Antibody Fv variants against a Kazal-like domain-containing protein

The target was a Kazal-like domain-containing protein from Alphaproteobacteria: MLKGLAGAAVLLLAACSSNGAGDADRVGIPTGETGGMCAGVAGVRCNNDFDYCAMPDGECRGIADAAGTCAKKPEACTRDYRPVCGCDGRTYSNACTAKAAGTSVAAEGPCGS

The starting Fv, with each chain numbered sequentially: VH: QVQLQESGPGLVKPSETLSLTCTVSGFSISKSSWHWVRQAPGKGLEWLGVIEPSGKTDYNTPFTSRLTISVDTSKNQFSLKLSSVTAADTAVYYCARTNGNAIAHWGQGTLVTVSS VL: EIVLTQSPDFQSVTPKEKVTITCRASQSVYTSLHWYQQKPDQSPKLLIKHAPTLESGIPSRFSGSGSGTDFTLTINSLEAEDAATYYCQQNFNKLDTFGQGTKLEIK

Predicted complex (target, then binder):
Amino acid sequence: MLKGLAGAAVLLLAACSSNGAGDADRVGIPTGETGGMCAGVAGVRCNNDFDYCAMPDGECRGIADAAGTCAKKPEACTRDYRPVCGCDGRTYSNACTAKAAGTSVAAEGPCGS
Amino acid sequence: QVQLQESGPGLVKPSETLSLTCTVSGFSISKSSWHWVRQAPGKGLEWLGVIEPSGKTDYNTPFTSRLTISVDTSKNQFSLKLSSVTAADTAVYYCARTNGNAIAHWGQGTLVTVSS
Amino acid sequence: EIVLTQSPDFQSVTPKEKVTITCRASQSVYTSLHWYQQKPDQSPKLLIKHAPTLESGIPSRFSGSGSGTDFTLTINSLEAEDAATYYCQQNFNKLDTFGQGTKLEIK
């Protein structure tokens, strides 16, 4: 059964090759497509202009090279005032307006407070 | 492609109600906010109001007593009614859609003249 | 009401020149300031949103800057087709307002 050792090695190589774990297997969505990864070390931008790189609140400030997920920008926002600091370093009137402008939320409140 | 088309009478008598309809194609009217903006001949743009998906409206201050914006979801349309018109209400009227929280898509406009 | 004051009201310009139009808000609108182009007998067209964000399909010679009360629209190398009236608009509060407009003509 010396072929079994060779077959096992081939199976391991084939499993690695045929399973070819992809950077694109974030729920099977390619990097930069809606629902796929963005930002991170490679600085991936979302491919579609209607998307922004969505990150959990504060991650763009608290985590170097944080990765996000491409998500559709809000269509329209309510006009309530609950200001946030965007990941782009700008103050927005609320979280929705930051996302509509194409940025995630870095912190509650105006930038610089 | 989202398209907006204004329709309604081009001539309205003073003291009557100006009524316009915007027909929306390529997008569900229940999924966005919708604006009316007007422009008197040779003048700048004047925002009239907005209707949100919830049905909430906000009207520019001079129009709060005269203006009604409403939606007909079954026809994918929204409308403007402006009561008690005068010659000062003569303008091109635009309907428009919010996208990315900005007024991004505009109809071609319709001229309404208020004249005896 | 938030008043938007544009400057200048009118400018006659030569192709290839850099053009700057300003918009000053009577109170802070943060980044809720947008720019529109309107050519004669046409509907307004969104150029720039959220202060500096270029709308998809708009040429890169257009740019926006500013936050708070002072905003600028820049056309880096004017083309003849850019002859139009330009408006700023804010949607920070529930009462949207437009600036009075800036008309650009080609010499």
């Amino acid at each position: 059964m010396l072929k079994g050792l060779a077959g096992a090695a081939v199976l391991l190589l084939a499993a690695c090759s045929s399973n070819g774990a992809g950077d694109a297997d974030r729920v099977g969505i390619p990097t930069g497509e809606t629902g796929g990864m963005c930002a991170g070390v490679a600085g991936v931008r979302c491919n579609n202009d209607f998307d922004y790189c969505a990150m959990p609140d504060g991650e763009c400030r608290g985590i170097a090279d944080a990765a996000g997920t491409c998500a559709k920008k809000p269509e329209a926002c309510t006009r309530d005032y609950r200001p946030v600091c965007g990941c782009d370093g700008r103050t927005y009137s609320n979280a929705c307006t930051a996302k509509a402008a194409g940025t995630s939320v870095a912190a509650e409140g105006p930038c610089g407070s | 492609q989202v398209q907006l088309q204004e329709s309604g009478p081009g001539l309205v008598k003073p003291s009557e109600t100006l009524s316009l309809t915007c027909t929306v194609s390529g997008f569900s009217i229940s999924k966005s906010s919708w604006h009316w903006v007007r422009q008197a001949p040779g003048k700048g743009l004047e925002w009239l109001g907005v209707i949100e998906p919830s049905g909430k409206t906000d009207y520019n201050t001079p129009f709060t007593s005269r203006l009604t914006i409403s939606v007909d979801t079954s026809k994918n349309q929204f409308s403007l009614k402006l009561s008690s018109v005068t010659a000062a209400d003569t303008a091109v009227y635009y309907c428009a859609r919010t996208n990315g929280n900005a007024i991004a898509h505009w109809g071609q406009g319709t001229l309404v003249t208020v004249s005896s | 009401e938030i008043v938007l004051t544009q400057s200048p009201d009118f400018q006659s310009v030569t192709p290839k020149e850099k053009v700057t139009i300003t918009c000053r808000a009577s109170q802070s609108v943060y980044t809720s300031l947008h720019w529109y182009q309107q050519k004669p007998d046409q509907s307004p067209k969104l150029l720039i949103k959220h202060a500096p964000t270029l709308e998809s399909g708009i040429p890169s010679r257009f740019s926006g800057s500013g936050s708070g009360t002072d905003f600028t629209l820049t056309i880096n190398s004017l083309e003849a087709e850019d002859a139009a009236t330009y408006y700023c608009q804010q949607n920070f509060n529930k009462l949207d307002t437009f600036g009075q407009g800036t008309k650009l003509e080609i010499k």

All structures and outcomes here are predictions from a structural model, and none was verified by experiment.

The first design made the change light Y30E, at a CDR-L1 tyrosine that hydrogen bonded to target Y81 and lay against target Y81 and T91. Predicted target engagement was greatly reduced relative to the starting baseline. No reliable binding pose emerged, probably because glutamate lacks the ring and reach that tyrosine used here.

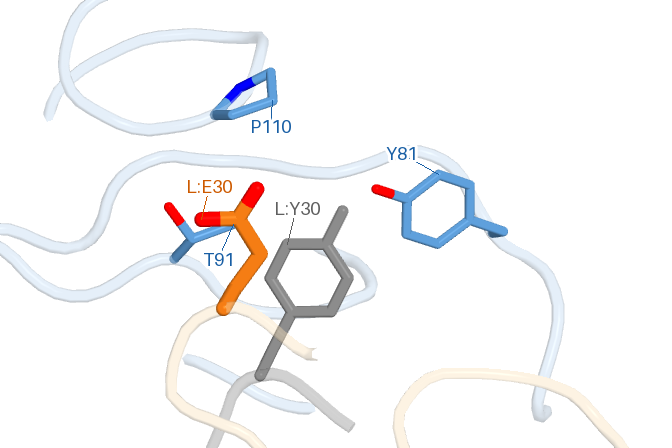
Light Y30E, with the old side chain in gray, the new one in orange and target Y81, T91 and P110 in blue. In every panel, a dashed line is a polar contact in that particular model; a bond that most other predictions lack is treated as absent in the text.

Light F92V replaced a CDR-L3 phenylalanine that rested on target Y81 and S93. Under this change, the modelled interface became much weaker. The antibody could not be placed with confidence. Valine is hydrophobic too, but was presumably too short to cover that surface.

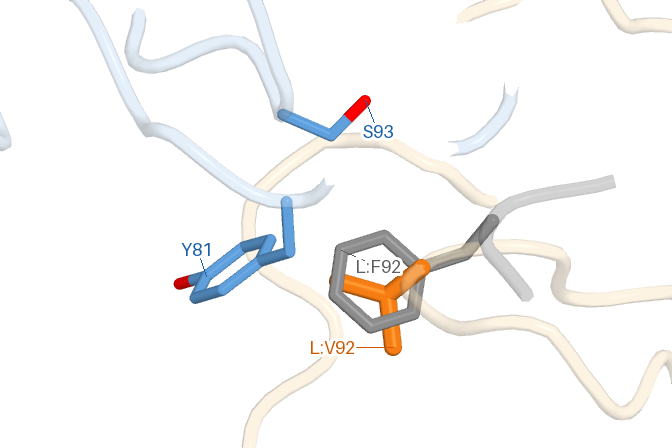
Light F92V beside target Y81 and S93.

Light F92K swapped the same ring, next to target Y81 and S93, for lysine. The call was that predicted binding was far down. The pose was again uncertain, and a flexible, charged chain seemed a poor substitute for a flat, nonpolar face.

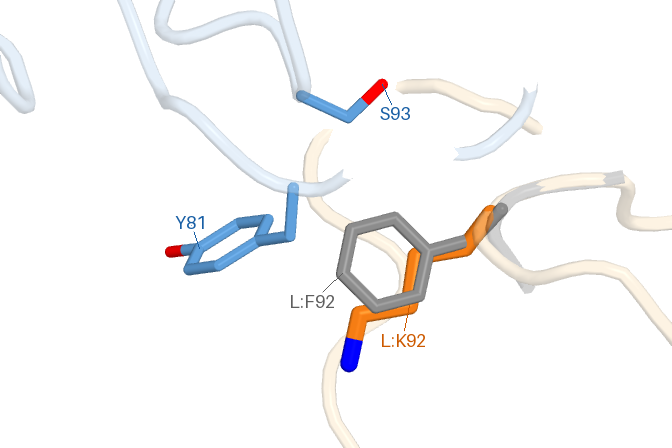
Light F92K laid onto the earlier design's pose, with target Y81 and S93.

Heavy N101F changed a CDR-H3 asparagine that shared a backbone hydrogen bond with target E75, touched target C77 and hydrogen bonded to that cysteine's backbone. The complex was predicted to form far less readily. There was no dependable pose to inspect, but a bulky ring unable to hydrogen bond likely suited this stretch of backbone poorly.

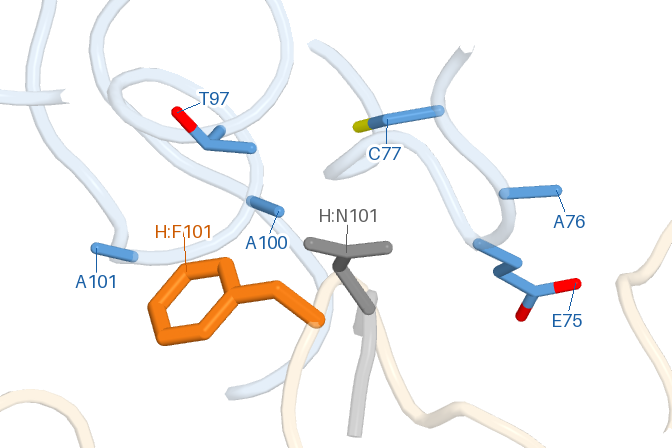
Heavy N101F among target E75, A76, C77 and T97.

Light Y30H put histidine in place of the tyrosine that bonded to target Y81 and contacted target T91. Predicted engagement fell far below the baseline. The model settled on no clear arrangement. The smaller ring may have been unable to reproduce the bond and packing with target Y81.

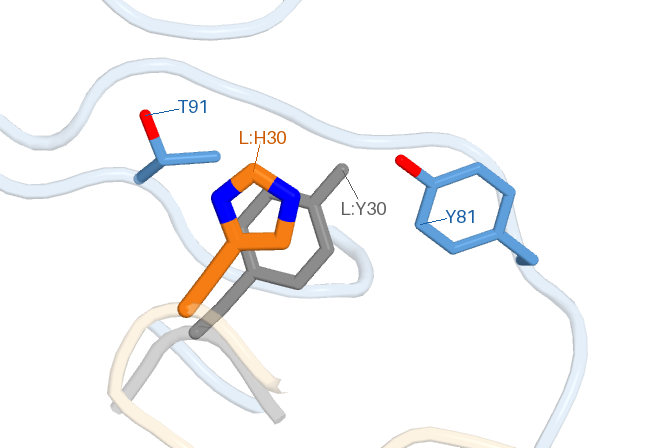
Light Y30H next to target Y81 and T91.

Heavy N101Q lengthened the amide side chain at target C77 by one carbon. The modelled interface became weaker, and its geometry was uncertain. The loss was milder than with phenylalanine, suggesting that an amide was useful but its reach mattered too.

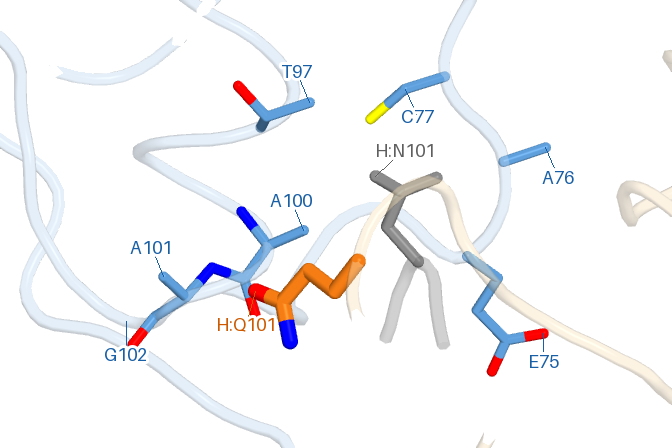
Heavy N101Q near target E75, A76, C77 and T97.

Heavy N101G removed the side chain that met target C77 altogether. Predicted binding was sharply down, with no trustworthy pose. Glycine cannot make a side-chain hydrogen bond and may also have loosened the loop. The starting design remained the baseline.

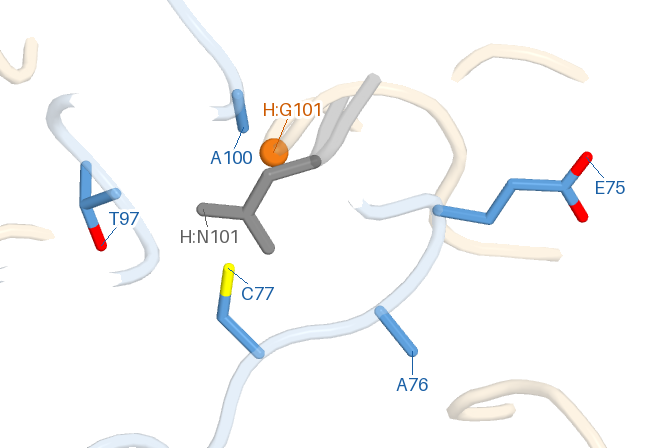
Heavy N101G with target E75, A76, C77 and T97.

Heavy N99R replaced another CDR-H3 asparagine, one that leaned on target E75. The complex was predicted to form far more readily, and this design became the baseline. The arginine lay against target F50. Its length and flat guanidinium group, a good partner for aromatic rings, plausibly explained the gain.

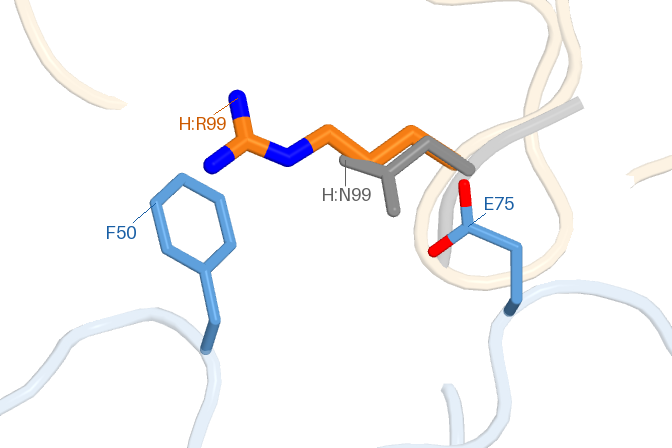
Heavy N99R with target F50 and E75.

Heavy R99K exchanged that arginine on target F50 for lysine. Predicted engagement was reduced relative to the baseline, so arginine stayed. Lysine contacted target E75 instead, as asparagine had. Positive charge alone was apparently not enough, which pointed to arginine's shape and reach.

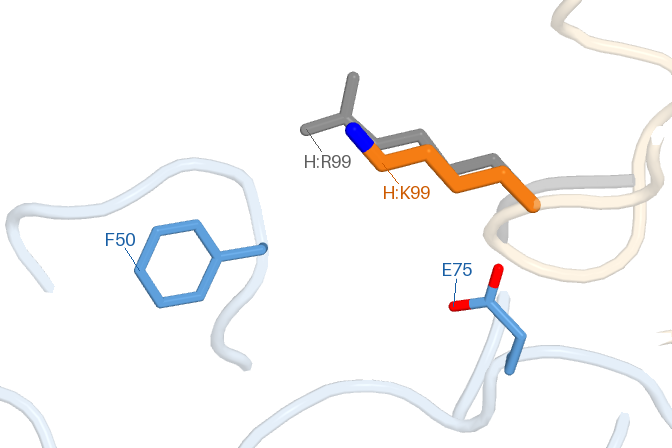
Heavy R99K with target F50 and E75.

Heavy G100H added a side chain where glycine had offered only a backbone hydrogen bond to the backbone of target E75. Under this change, the modelled interface became stronger, and it was carried forward. Histidine kept the bond and nestled against target F50 and K73, while heavy R99 lost its contact with target F50. The ring likely covered that patch well enough to outweigh the loss.

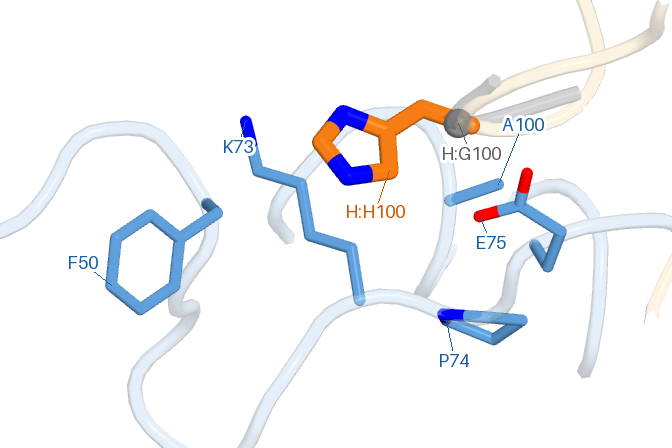
Heavy G100H among target F50, K73, P74 and E75.

Heavy N101G was tried on this baseline too, again removing the side chain at target C77. The call was that predicted binding was down, so asparagine stayed. The backbone bond to target E75 survived, and light T31 gained a hydrogen bond to the backbone of target T91. However, the bond and packing at target C77 were gone, which was the likely cost.

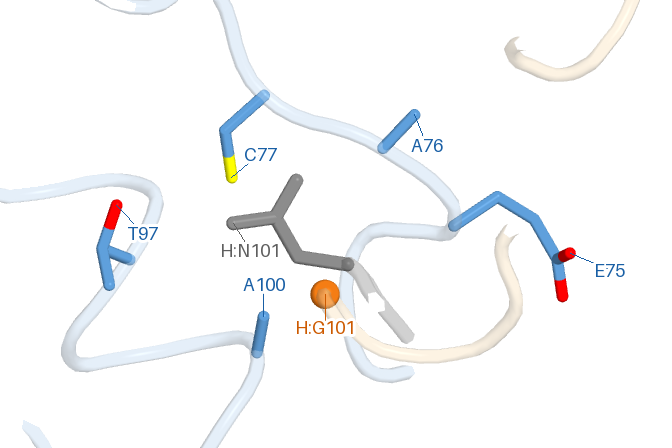
Heavy N101G beside target E75, A76, C77 and T97.

Heavy A102L enlarged a CDR-H3 alanine that had no consistent contact with the target. The complex was predicted to form more readily, and the change joined the baseline. Leucine had no lasting contact either. Elsewhere, heavy V50 came against target R79, and the backbone of light K94 hydrogen bonded to that arginine. Light Y30 lost its bond to target Y81, light T31 left target Y92, and light H50 left target A100. Leucine may have adjusted how the antibody sat, though these mixed shifts did not clearly explain the gain.

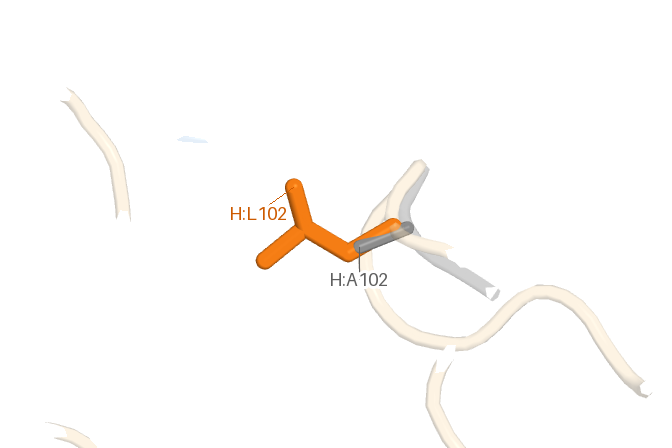
Heavy A102L, with no target residue close enough to draw.

Light Y30H came up again, with the tyrosine now resting only on target T91. Predicted engagement was comparable to the baseline, which kept tyrosine. Histidine made the same contact. With the bond to target Y81 already absent, there was presumably less to lose than in the starting design, so the cost of a change could depend on its background.

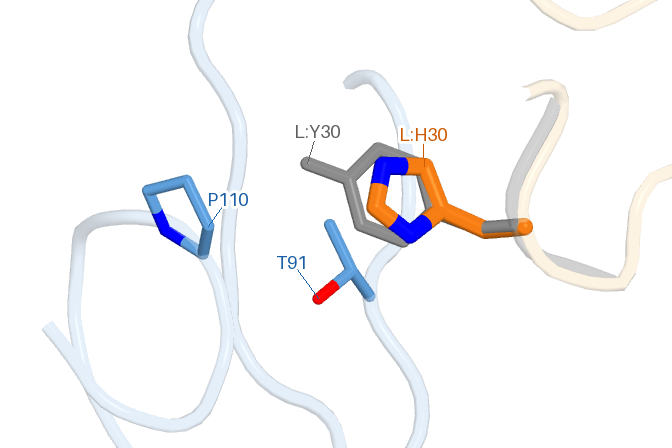
Light Y30H near target T91 and P110.

Light N93S shortened a CDR-L3 residue that only grazed target R79. The modelled interface became neither stronger nor weaker, and the change was not kept. Serine was just as peripheral, which probably explained the tolerance, although light K94 stopped packing against target R79.

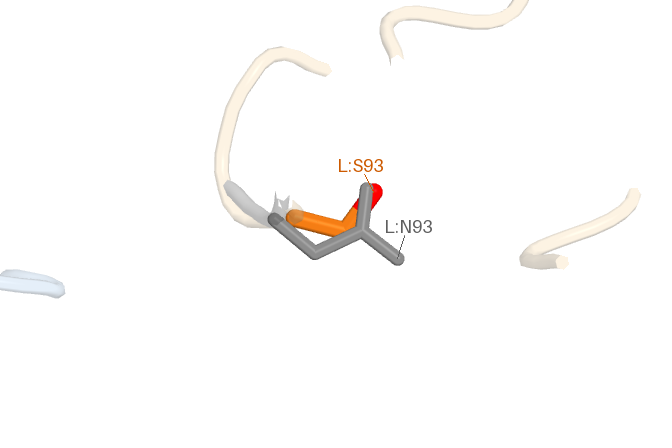
Light N93S, with no target residue near enough to show.

Heavy K31Y replaced a CDR-H1 lysine that brushed target E75. Predicted binding was flat, and the baseline stood. Tyrosine made similarly faint contact, so the position seemed too far out at the rim for either charge or a ring to matter much.

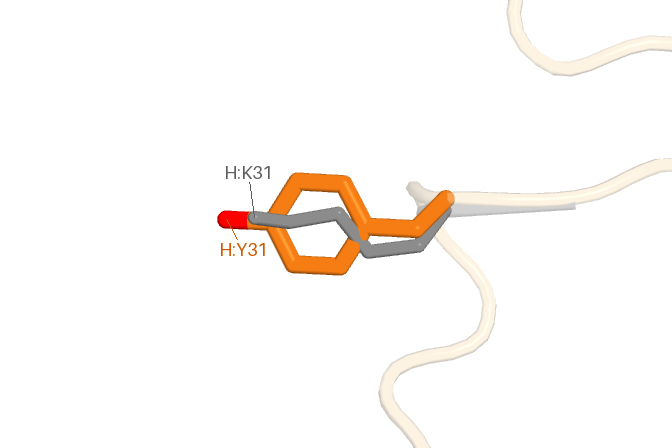
Heavy K31Y, with no target residue in drawing range.

Light F92E put an acid in place of the ring lying on target Y81 and S93. The complex was predicted to form far less readily, and phenylalanine stayed. Glutamate hardly reached either residue, and a hydrogen bond gained between the light N93 backbone and target R79 did not compensate. As with valine and lysine, lost aromatic packing was the likely cause.

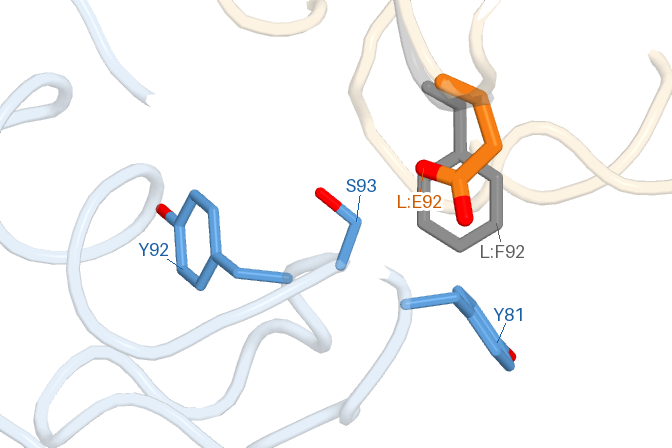
Light F92E beside target Y81, Y92 and S93.

Light T31S took a methyl group from a CDR-L1 threonine that sat against target R90. Predicted engagement was comparable to the baseline, which was retained. Serine only skimmed target R90 and T91, suggesting that threonine's closer packing contributed little.

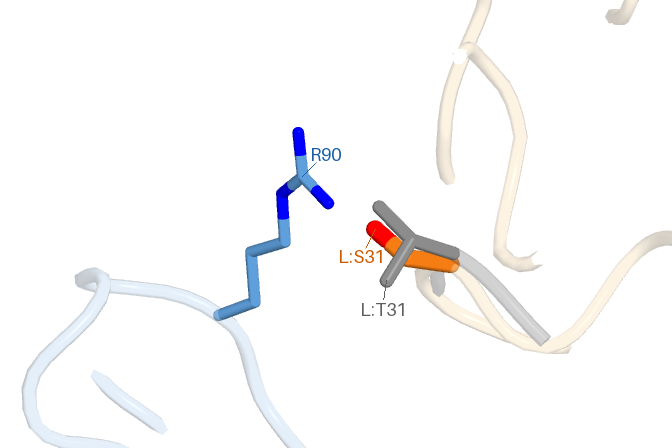
Light T31S next to target R90.

The best design overall carried heavy N99R+G100H+A102L. It had a confidently modelled interface and was predicted to bind far better than the start.

Its sequence was: VH: QVQLQESGPGLVKPSETLSLTCTVSGFSISKSSWHWVRQAPGKGLEWLGVIEPSGKTDYNTPFTSRLTISVDTSKNQFSLKLSSVTAADTAVYYCARTRHNLIAHWGQGTLVTVSS VL: EIVLTQSPDFQSVTPKEKVTITCRASQSVYTSLHWYQQKPDQSPKLLIKHAPTLESGIPSRFSGSGSGTDFTLTINSLEAEDAATYYCQQNFNKLDTFGQGTKLEIK

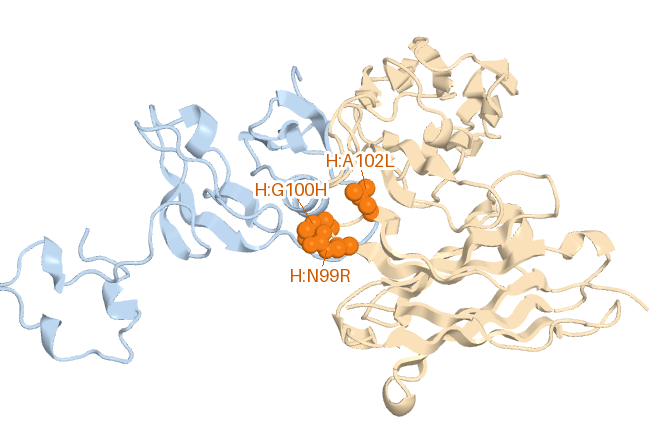
The whole final complex, with the target in pale blue, the binder in pale orange and side chains that differ from the start as orange spheres.

The predictions favored a heavy CDR-H3 that hydrogen bonded to the target backbone at E75 and C77, with asparagine at heavy 101 preferred over glutamine, phenylalanine or glycine. They also favored a flat side chain against target F50, supplied first by heavy R99 and then by heavy H100. Arginine beat lysine and asparagine at heavy 99, and leucine beat alanine at heavy 102, apparently indirectly.

On the light chain, they favored phenylalanine at 92 against target Y81 and S93. Tyrosine was the safest choice at light 30, where histidine was tolerated only in a background already lacking the bond to target Y81. Salt bridges from heavy R97 to target E75 and from light D96 to target R79 appeared in both the starting and final models, but were never varied. Heavy 31, light 31 and light 93 each tolerated the one change tried. What the predictions argued against most was giving up the ring at light 92, putting an acid at light 30, or replacing the short amide at heavy 101.